Interface edits in a nanobody designed against RecA

The target was recombinase RecA from Thalassospira: MKNYIQAGSSLLFVNATGATIASGSPVVVGSQIGVAAVDIADGESGTVQMCDVFSLPKSAGSAIVQGDAVIFDVAASAFVPSSEAPAEGDIVGACTAWEAAESAATSVVVKINTGVGTVTPA

The starting nanobody, numbered sequentially along its chain, was: DVQLVESGGGLVQPGGSLRLSCAASGFTSSIYIMGWFRQAPGKEREFIGAILWKNGKTYYAVSEKGRFTISRDNSKNTLYLQMNSLRPEDTAVYYCAASRSQVLYEGEEFFYYWGQGTLVTVSS

Predicted complex (target, then binder):
């Protein structure tokens, strides 16, 4: 197959944050959410997972139902239910709750990049 | 409100040099990457290079041959593009762009904020 390049589950990215990205952390990749596969030092390249299912941070206070098109709250580095009002920069429509999470939960199981995603405007 | 304003474009002879500036206002700690793109007439917008705002490291497109240098003045929130040994094929509208992405990717779709562009014409 001449047009096959690679499996599409991960890509190599340069860390732009000014700090080390810890393995397993969610990272903003344009309008999508990646998950660091390893610790990535600032300014260095590292593998970022761009698909599959992960347990990722959730803000407490609202329940997430299974199948919800969760919002990534960029300031908190955590997911909130789609019923929340997104702030500027938040990623809407990129990820889907794989399992429900109760209101008090601080993590949620999410399938990343099930949608195209949009960055919330000012 | 993030705003990017390019300046320094104009007419220059082949072999000449030009320095573009991009003044950023409304710039916050959530902007991690600034970069330069260009679009020649009838062509797709092309990545030139980027700077990681937090540490000042620069990255250039694989196709870039070392005639262009990206720099910044962090105290003025200003990005620069120094262009040397200019050729007629460098004629394009040059765009400054900024991203909230925490990782560098060269596609224009990963840059959310854009300037209006400044025209550079290289001709005799």
């Amino acid at each position: 197959m001449k047009n096959y390049i690679q499996a599409g589950s991960s890509l190599l990215f340069v860390n732009a944050t000014g700090a080390t990205i810890a393995s397993g952390s969610p990272v903003v990749v344009g309008s999508q959410i990646g998950v660091a596969a390893v610790d990535i030092a600032d300014g260095e390249s590292g593998t970022v997972q761009m698909c599959d299912v992960f347990s990722l941070p959730k803000s407490a206070g609202s329940a997430i139902v299974q199948g919800d098109a969760v919002i990534f709250d960029v300031a908190a580095s955590a997911f909130v239910p789609s019923s929340e009002a997104p702030a500027e920069g938040d990623i809407v429509g990129a990820c889907t709750a794989w399992e429900a999470a109760e209101s008090a939960a601080t993590s949620v199981v999410v399938k990343i990049n099930t949608g195209v995603g949009t960055v919330t405007p000012a | 409100d993030v705003q990017l304003v390019e300046s320094g474009g104009g007419l220059v002879q082949p072999g000449g040099s030009l320095r573009l500036s991009c003044a950023a206002s409304g710039f916050t700690s959530s902007i991690y990457i600034m970069g330069w793109f260009r679009q020649a007439p009838g062509k797709e917008r092309e990545f030139i290079g980027a700077i990681l705002w937090k540490n000042g490291k620069t990255y250039y497109a694989v196709s870039e041959k070392g005639r262009f240098t990206i720099s910044r003045d962090n105290s003025k929130n200003t990005l620069y593009l120094q262009m040397n040994s200019l050729r007629p094929e460098d004629t394009a509208v040059y765009y400054c762009a900024a991203s909230r992405s925490q990782v560098l990717y060269e596609g224009e779709e990963f840059f959310y904020y854009w300037g209006q562009g400044t025209l550079v014409t290289v001709s005799s």

All structures and changes in binding described here were predicted by computation, and none was checked by experiment.

1. Y32L+K54A changed the first two binding loops of the starting nanobody, the initial parent. Y32 in CDR1 had rested on target A16 and T17, and K54 in CDR2 on target T17 and G18. The pair was predicted to be strongly deleterious. No reliable bound pose emerged, perhaps because shrinking both side chains removed too much cover from the same target loop.

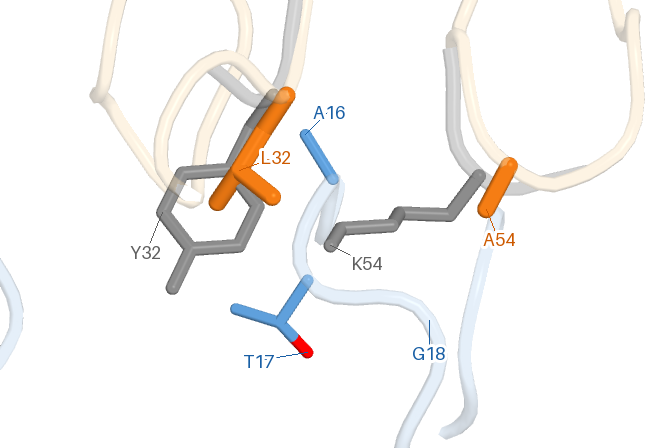
K54A and Y32L are overlaid on the parent's pose near target A16, T17 and G18, with old side chains gray, new ones orange and target residues blue. Only one of the repeated predictions is pictured each time, with dashes for its possible hydrogen bonds; some don't hold up in repeat predictions, and the text doesn't count them.

2. In Y32I+Y112D, one edit replaced the ring lying against target A16 and T17. The other replaced a CDR3 tyrosine that touched target V119 and hydrogen-bonded to its backbone. Binding was predicted to weaken greatly, and the nanobody could not be placed with confidence. A charged aspartate probably suited the valine surface poorly, although either edit could have been responsible.

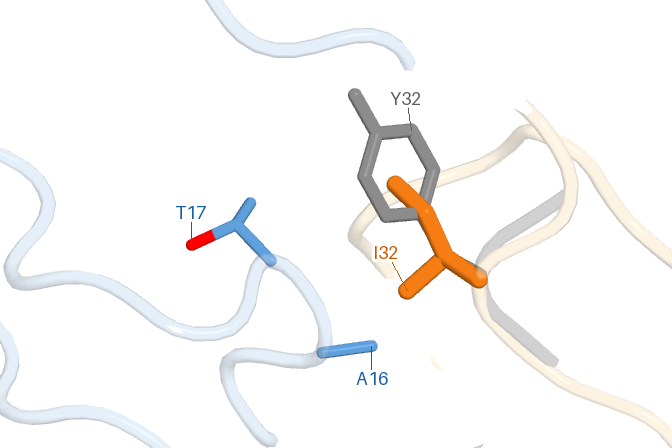
Y32I is overlaid on the parent's pose beside target A16 and T17.

3. N55L+Y113V put aliphatic side chains where N55 had hydrogen-bonded to target D42 and Y113 to target E88. The variant was predicted to destabilize the complex. L55 still lay against target D42, while V113 only grazed target E88. Neither new side chain could donate a hydrogen bond, so the likely cost was depriving those carboxylates of polar partners.

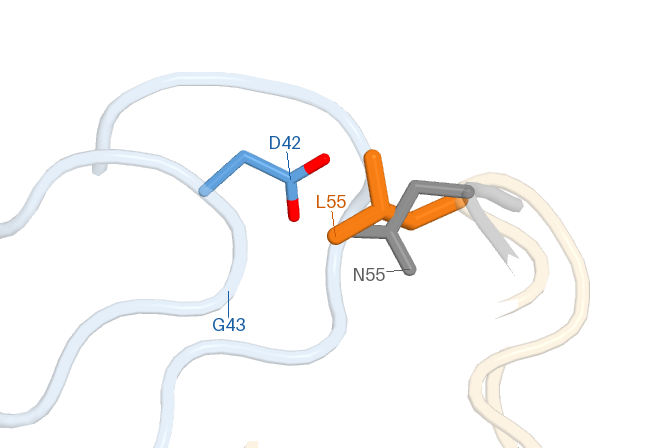
N55L is shown with target D42 and G43.

4. Y32L+Q102R altered the tyrosine over target A16 and T17 together with a CDR3 glutamine. Q102 had made main-chain hydrogen bonds with target A16 and V28, touched target T17 and V28, and bonded through its side chain to the V28 backbone. A large loss of binding was predicted, with no dependable pose. Arginine, longer and charged, may not have fitted the amide's niche, but its effect could not be separated from that of Y32L.

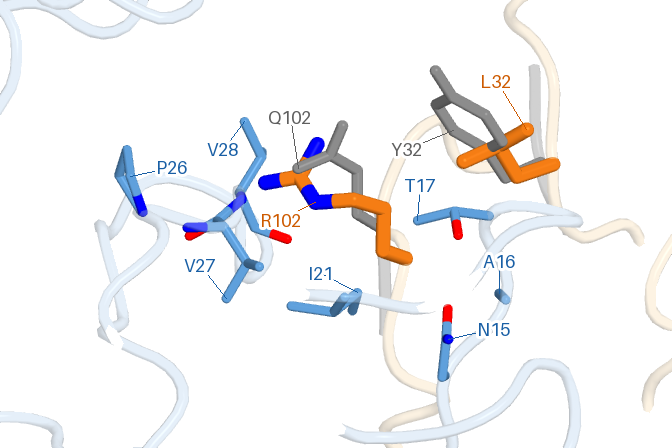
Q102R and Y32L are overlaid on the parent's pose near target A16, T17, V27 and V28.

5. Q102V+L104H replaced the same glutamine, bonded to target A16 and V28, and a leucine whose main chain paired with that of target V14. This combination was predicted to be highly deleterious, and its binding geometry was left uncertain. Main-chain bonds can survive a substitution, but only if the new side chain lets the loop keep its shape. A branched valine or a polar histidine may have disturbed that shape.

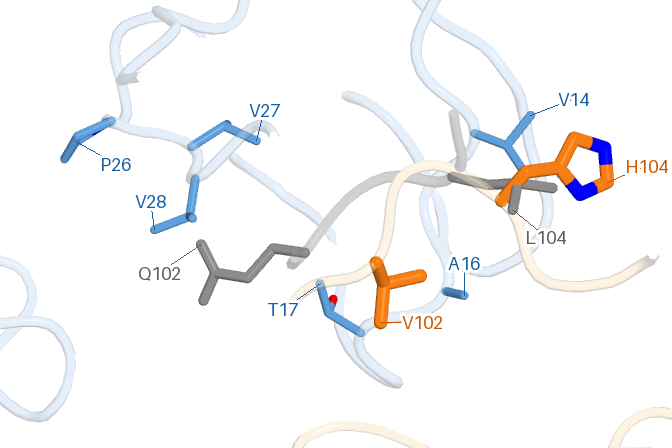
Q102V and L104H appear with target V14, A16, T17 and V28.

6. Both edits of L52V+Y59F fell in CDR2. L52 had contacted target A16, while Y59 had leaned on target V14 and hydrogen-bonded to the backbone of target G43. The complex was predicted to be greatly destabilized, and no trustworthy pose was found. Phenylalanine lacks the bonding hydroxyl and valine has less reach than leucine, so even these conservative changes may have removed needed contacts.

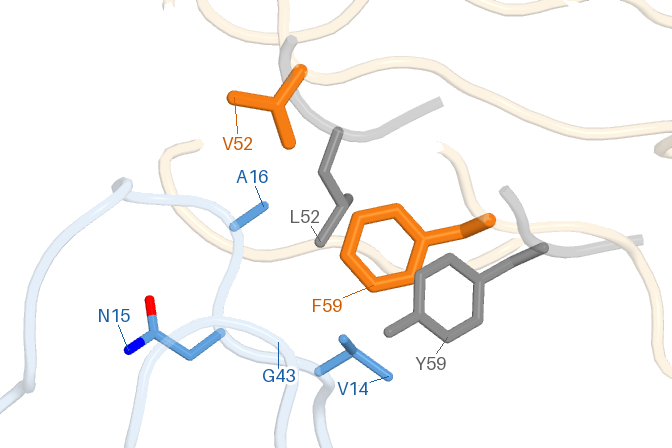
Y59F and L52V are shown beside target V14, N15, A16 and G43.

7. Y32T+L104F removed the ring covering target A16 and T17 and added one where L104 paired its backbone with target V14. The edits were predicted to weaken binding. T32 scarcely reached target A16, whereas F104 kept the backbone pairing and also pressed against target V14. Binder F110 traded its contact with target G30 for one with target F13. The loss at position 32 probably outweighed any gain at 104.

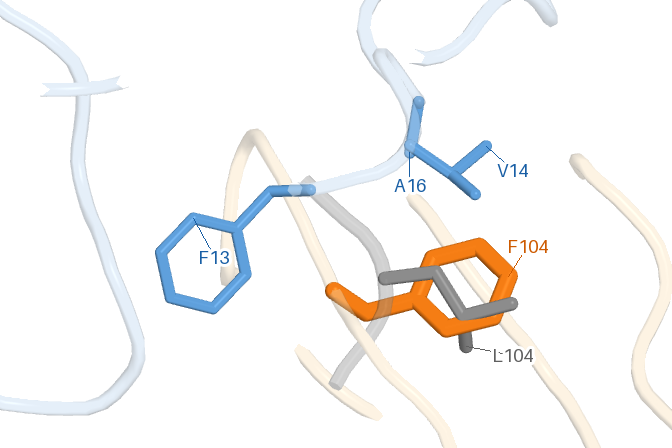
L104F is drawn with target F13, V14 and A16.

8. Y32F+V103T took the hydroxyl off the tyrosine beside target A16 and T17 and introduced one at V103, which had nestled among target F13, V14 and V29. The prediction was strongly deleterious, with no well-defined complex. Threonine resembles valine in shape, but burying its hydroxyl among nonpolar groups is costly. That was a plausible cause, though Y32F may have contributed.

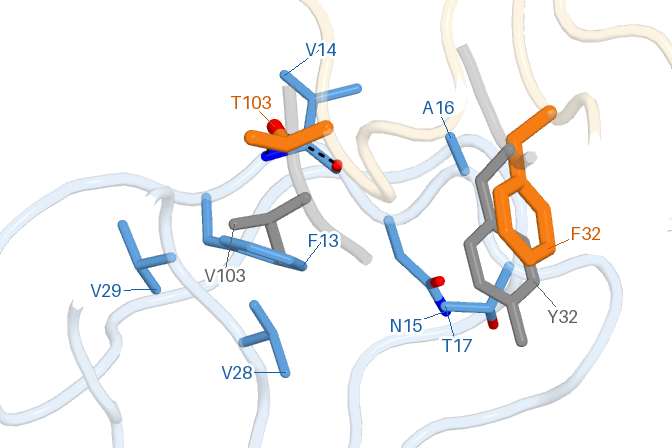
V103T and Y32F appear with target F13, V14, A16, T17 and V29.

9. Y112W+Y113F exchanged neighboring CDR3 tyrosines for other aromatics. Y112 had touched target V119 and bonded to its backbone, and Y113 had bonded to target E88. Predicted binding was much weaker, and the pose was unresolved. Aromatic character alone seemed insufficient here, whether because the hydroxyls mattered or because tryptophan was too bulky.

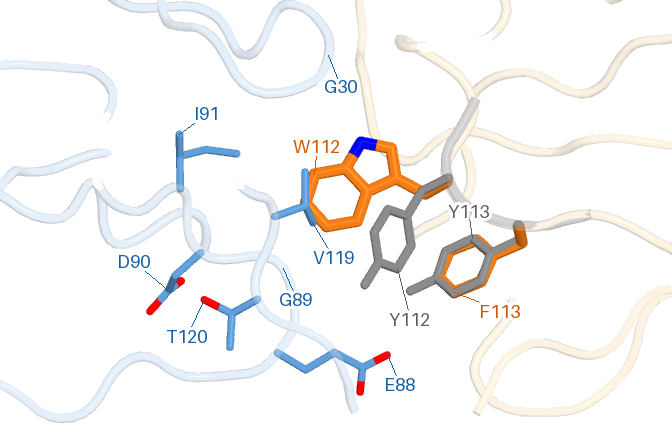
Y112W and Y113F are overlaid on the parent's pose near target G30, E88 and V119.

10. I33V+F110Y trimmed a CDR1 isoleucine that touched target A16 and added a hydroxyl to the CDR3 ring lying on target V29 and G30. The variant was predicted to be beneficial and became the parent. V33 now only brushed target A16, and Y110 kept the contacts of the phenylalanine. These contacts did not explain the gain, and neither edit could be credited alone.

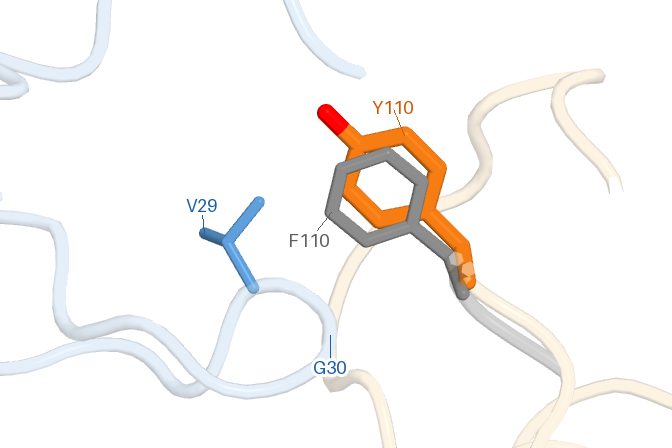
F110Y is shown against target V29 and G30.

11. Y32H+V33I placed histidine where tyrosine had covered target A16 and T17, and restored isoleucine where V33 hardly met target A16. It was predicted to destabilize the complex severely, and no credible pose resulted. Since I33 had been compatible with a defined pose in the starting design, suspicion fell mainly on the smaller, more polar ring at position 32.

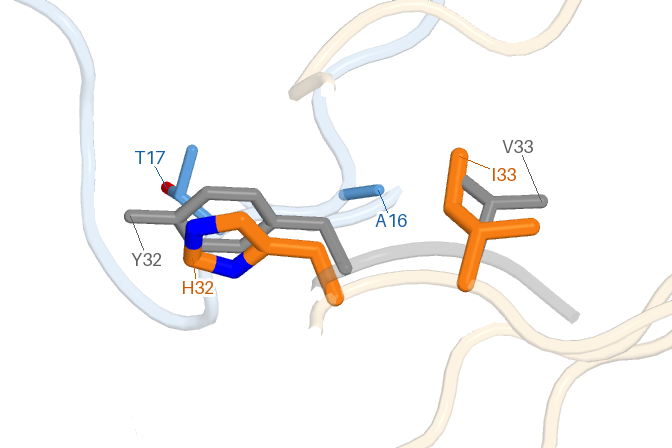
Y32H and V33I are drawn beside target A16 and T17.

12. Y32K+R100F swapped a ring for a charge and a charge for a ring. Y32 had rested on target A16 and T17, while R100 in CDR3 had touched target E88 and G89 and formed a salt bridge with the glutamate. Binding was predicted to weaken sharply. Without a reliable pose the cause remained open, but a flexible lysine was probably a poor substitute for tyrosine's flat face.

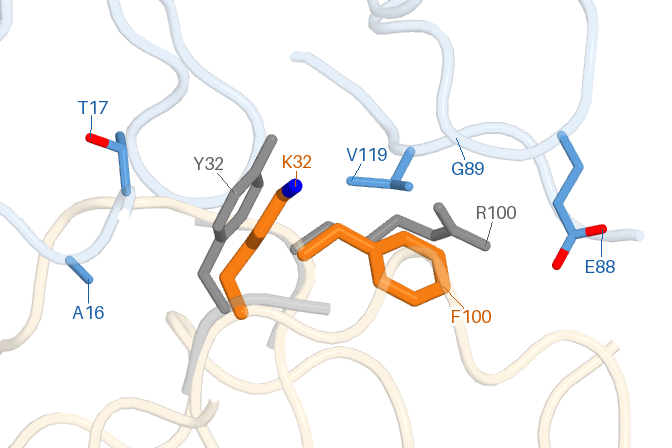
R100F and Y32K are overlaid on the parent's pose near target A16, T17, E88 and G89.

13. L52H+Q102T changed the leucine touching target A16 and the glutamine that linked target A16, T17 and V28. The edits were predicted to be very deleterious and gave no convincing bound arrangement. Threonine was probably too short to reproduce glutamine's side-chain bond to the target backbone, and histidine brought polarity to a nonpolar contact.

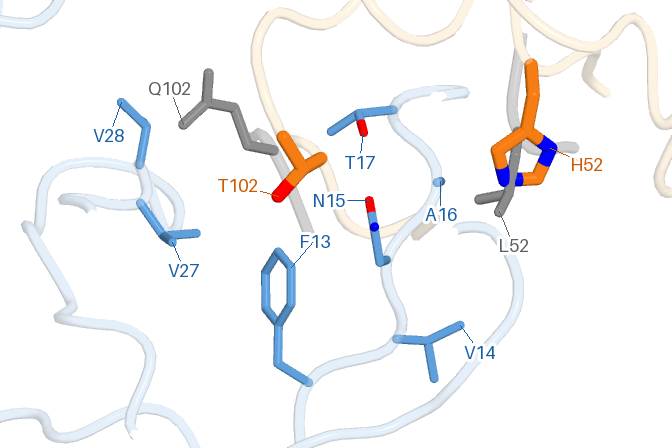
Q102T and L52H appear with target A16, T17, V27 and V28.

14. In K54R+Y105S, arginine replaced the lysine lying along target T17 and G18, and serine replaced a CDR3 tyrosine resting on target F13. The pair was predicted to strengthen binding, and both edits were carried forward. R54 hydrogen-bonded to the backbone of target T17 while still touching G18, and S105 stayed in contact with target F13. Binder R100 lost its packing against target E88 but kept the salt bridge, and binder Y110 left target G30. The new bond, well suited to arginine's donor-rich side chain, may have supplied the gain, although K54R was not tested alone.

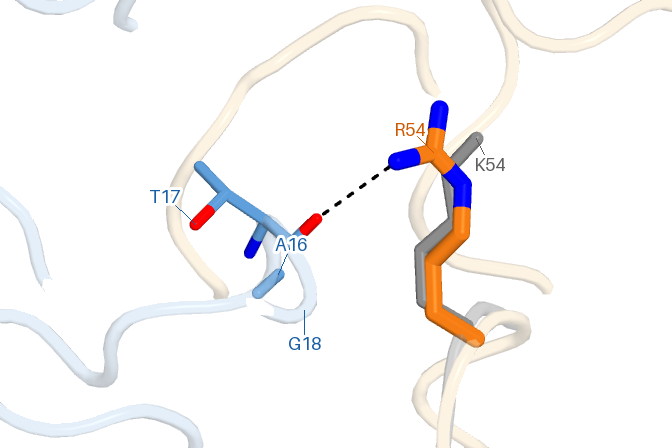
K54R is shown with target A16, T17 and G18.

15. R100H+L104F replaced the arginine that formed a salt bridge with target E88 and touched G89. It also replaced L104, which in this parent both touched target V14 and paired with its backbone. The variant was predicted to stabilize the complex and became the parent. H100 bonded to the backbone of target G30 and lay against G30 and V119, while F104 kept the leucine's contacts. Binder Q102 and V103 gained contact with target V27, and binder Y110 with target F13. Meanwhile V103 and Y110 left target V29, and binder R54 left target G18. A snug, backbone-bonded histidine may have been worth more than the salt bridge, though the phenylalanine could also have helped. L104F had appeared in variant 7 as well, a reminder that a pair's outcome need not describe each edit.

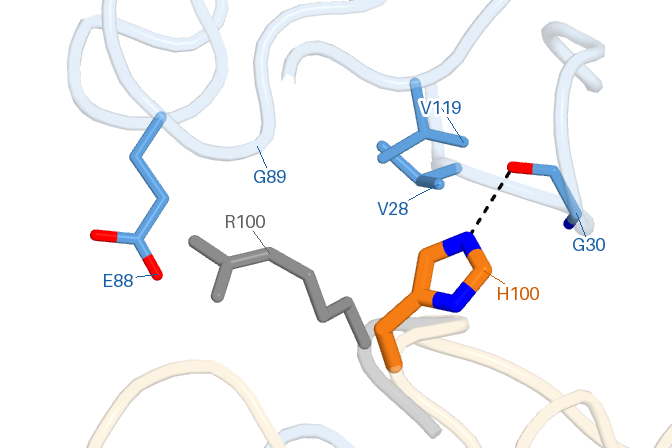
R100H is drawn with target V28, G30, E88, G89 and V119.

16. R54Y+S101F introduced rings where R54 had bonded to the backbone of target T17, and where S101 in CDR3 had touched target V29 and bonded to the backbone of target G30. The predicted effect was strongly deleterious, and the nanobody had no well-supported placement. Phenylalanine could not supply serine's hydroxyl and may have crowded the target backbone, while losing arginine may have added to the cost.

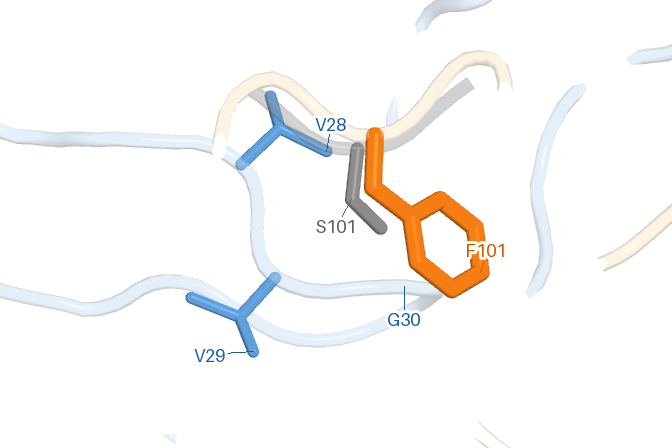
S101F appears beside target V28, V29 and G30.

17. R54M+V103L removed the charge from the residue bonded to target T17 and enlarged the valine seated among target F13, V14 and V27. Binding was predicted to weaken greatly. M54 lay along target T17 and G18 without the hydrogen bond, and L103 touched target F13, V27, V29 and V48 but no longer V14. Binder T28 gained a hydrogen bond to target E88, and binder Y110 and Y112 regained contact with target V29 and V119, respectively. The added contacts apparently did not make up for the lost bond, or for strain from a larger side chain at 103.

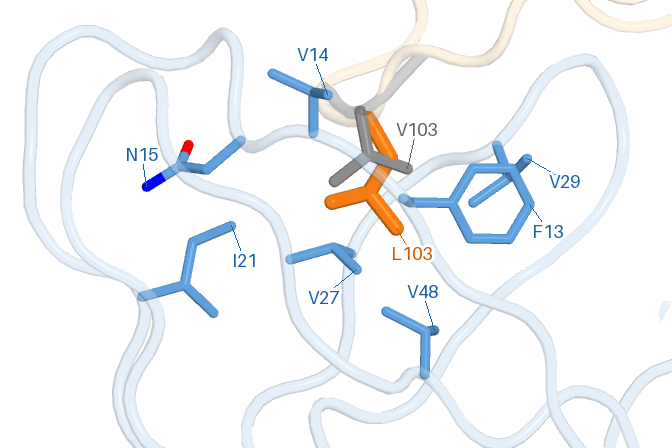
V103L is shown among target F13, V14, V27, V29 and V48.

The best design overall was variant 15, which carried I33V+K54R+R100H+L104F+Y105S+F110Y and was predicted to bind far better than the starting nanobody. Its sequence was: DVQLVESGGGLVQPGGSLRLSCAASGFTSSIYVMGWFRQAPGKEREFIGAILWRNGKTYYAVSEKGRFTISRDNSKNTLYLQMNSLRPEDTAVYYCAASHSQVFSEGEEYFYYWGQGTLVTVSS

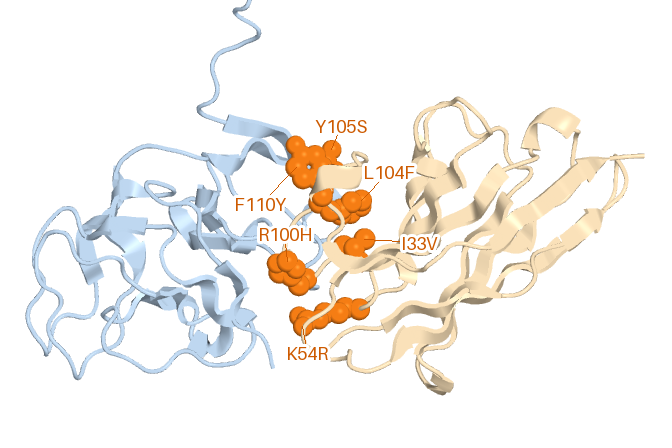
The whole final complex is shown with the target pale blue, the binder pale orange and the side chains that differ from the start as orange spheres.

The predictions favored a binder that hydrogen-bonded to this target's exposed backbone and covered the nonpolar side chains beside it. Binder positions 100 to 104 formed the core. Histidine at 100 and a small serine at 101 bonded to the backbone of target G30, and glutamine at 102 linked target A16 and V28. A compact, nonpolar valine at 103 fitted among target F13, V14 and V27. Position 104 paired with the backbone of target V14 and accepted leucine or phenylalanine. Nearby, serine sufficed at 105, while tyrosines at 110 and 112 covered target F13 and G30, respectively.

Around that core, the favored design kept binder Y32 and L52 against target A16. It also offered hydrogen-bond donors from binder R54, N55 and Y59 to target T17, D42 and G43, respectively, and the unedited binder K57 formed a salt bridge with target E44. The original salt bridge to target E88 appeared replaceable.

The predictions disfavored every variant that replaced binder Y32, L52, Q102, V103 or Y112, as well as those that put bulk at 101 or removed the hydrogen-bonding groups at 55, 59 or 113. At position 54, only lysine and arginine appeared in favored designs. Because all edits came in pairs, these preferences were inferences from combinations rather than established effects of single residues.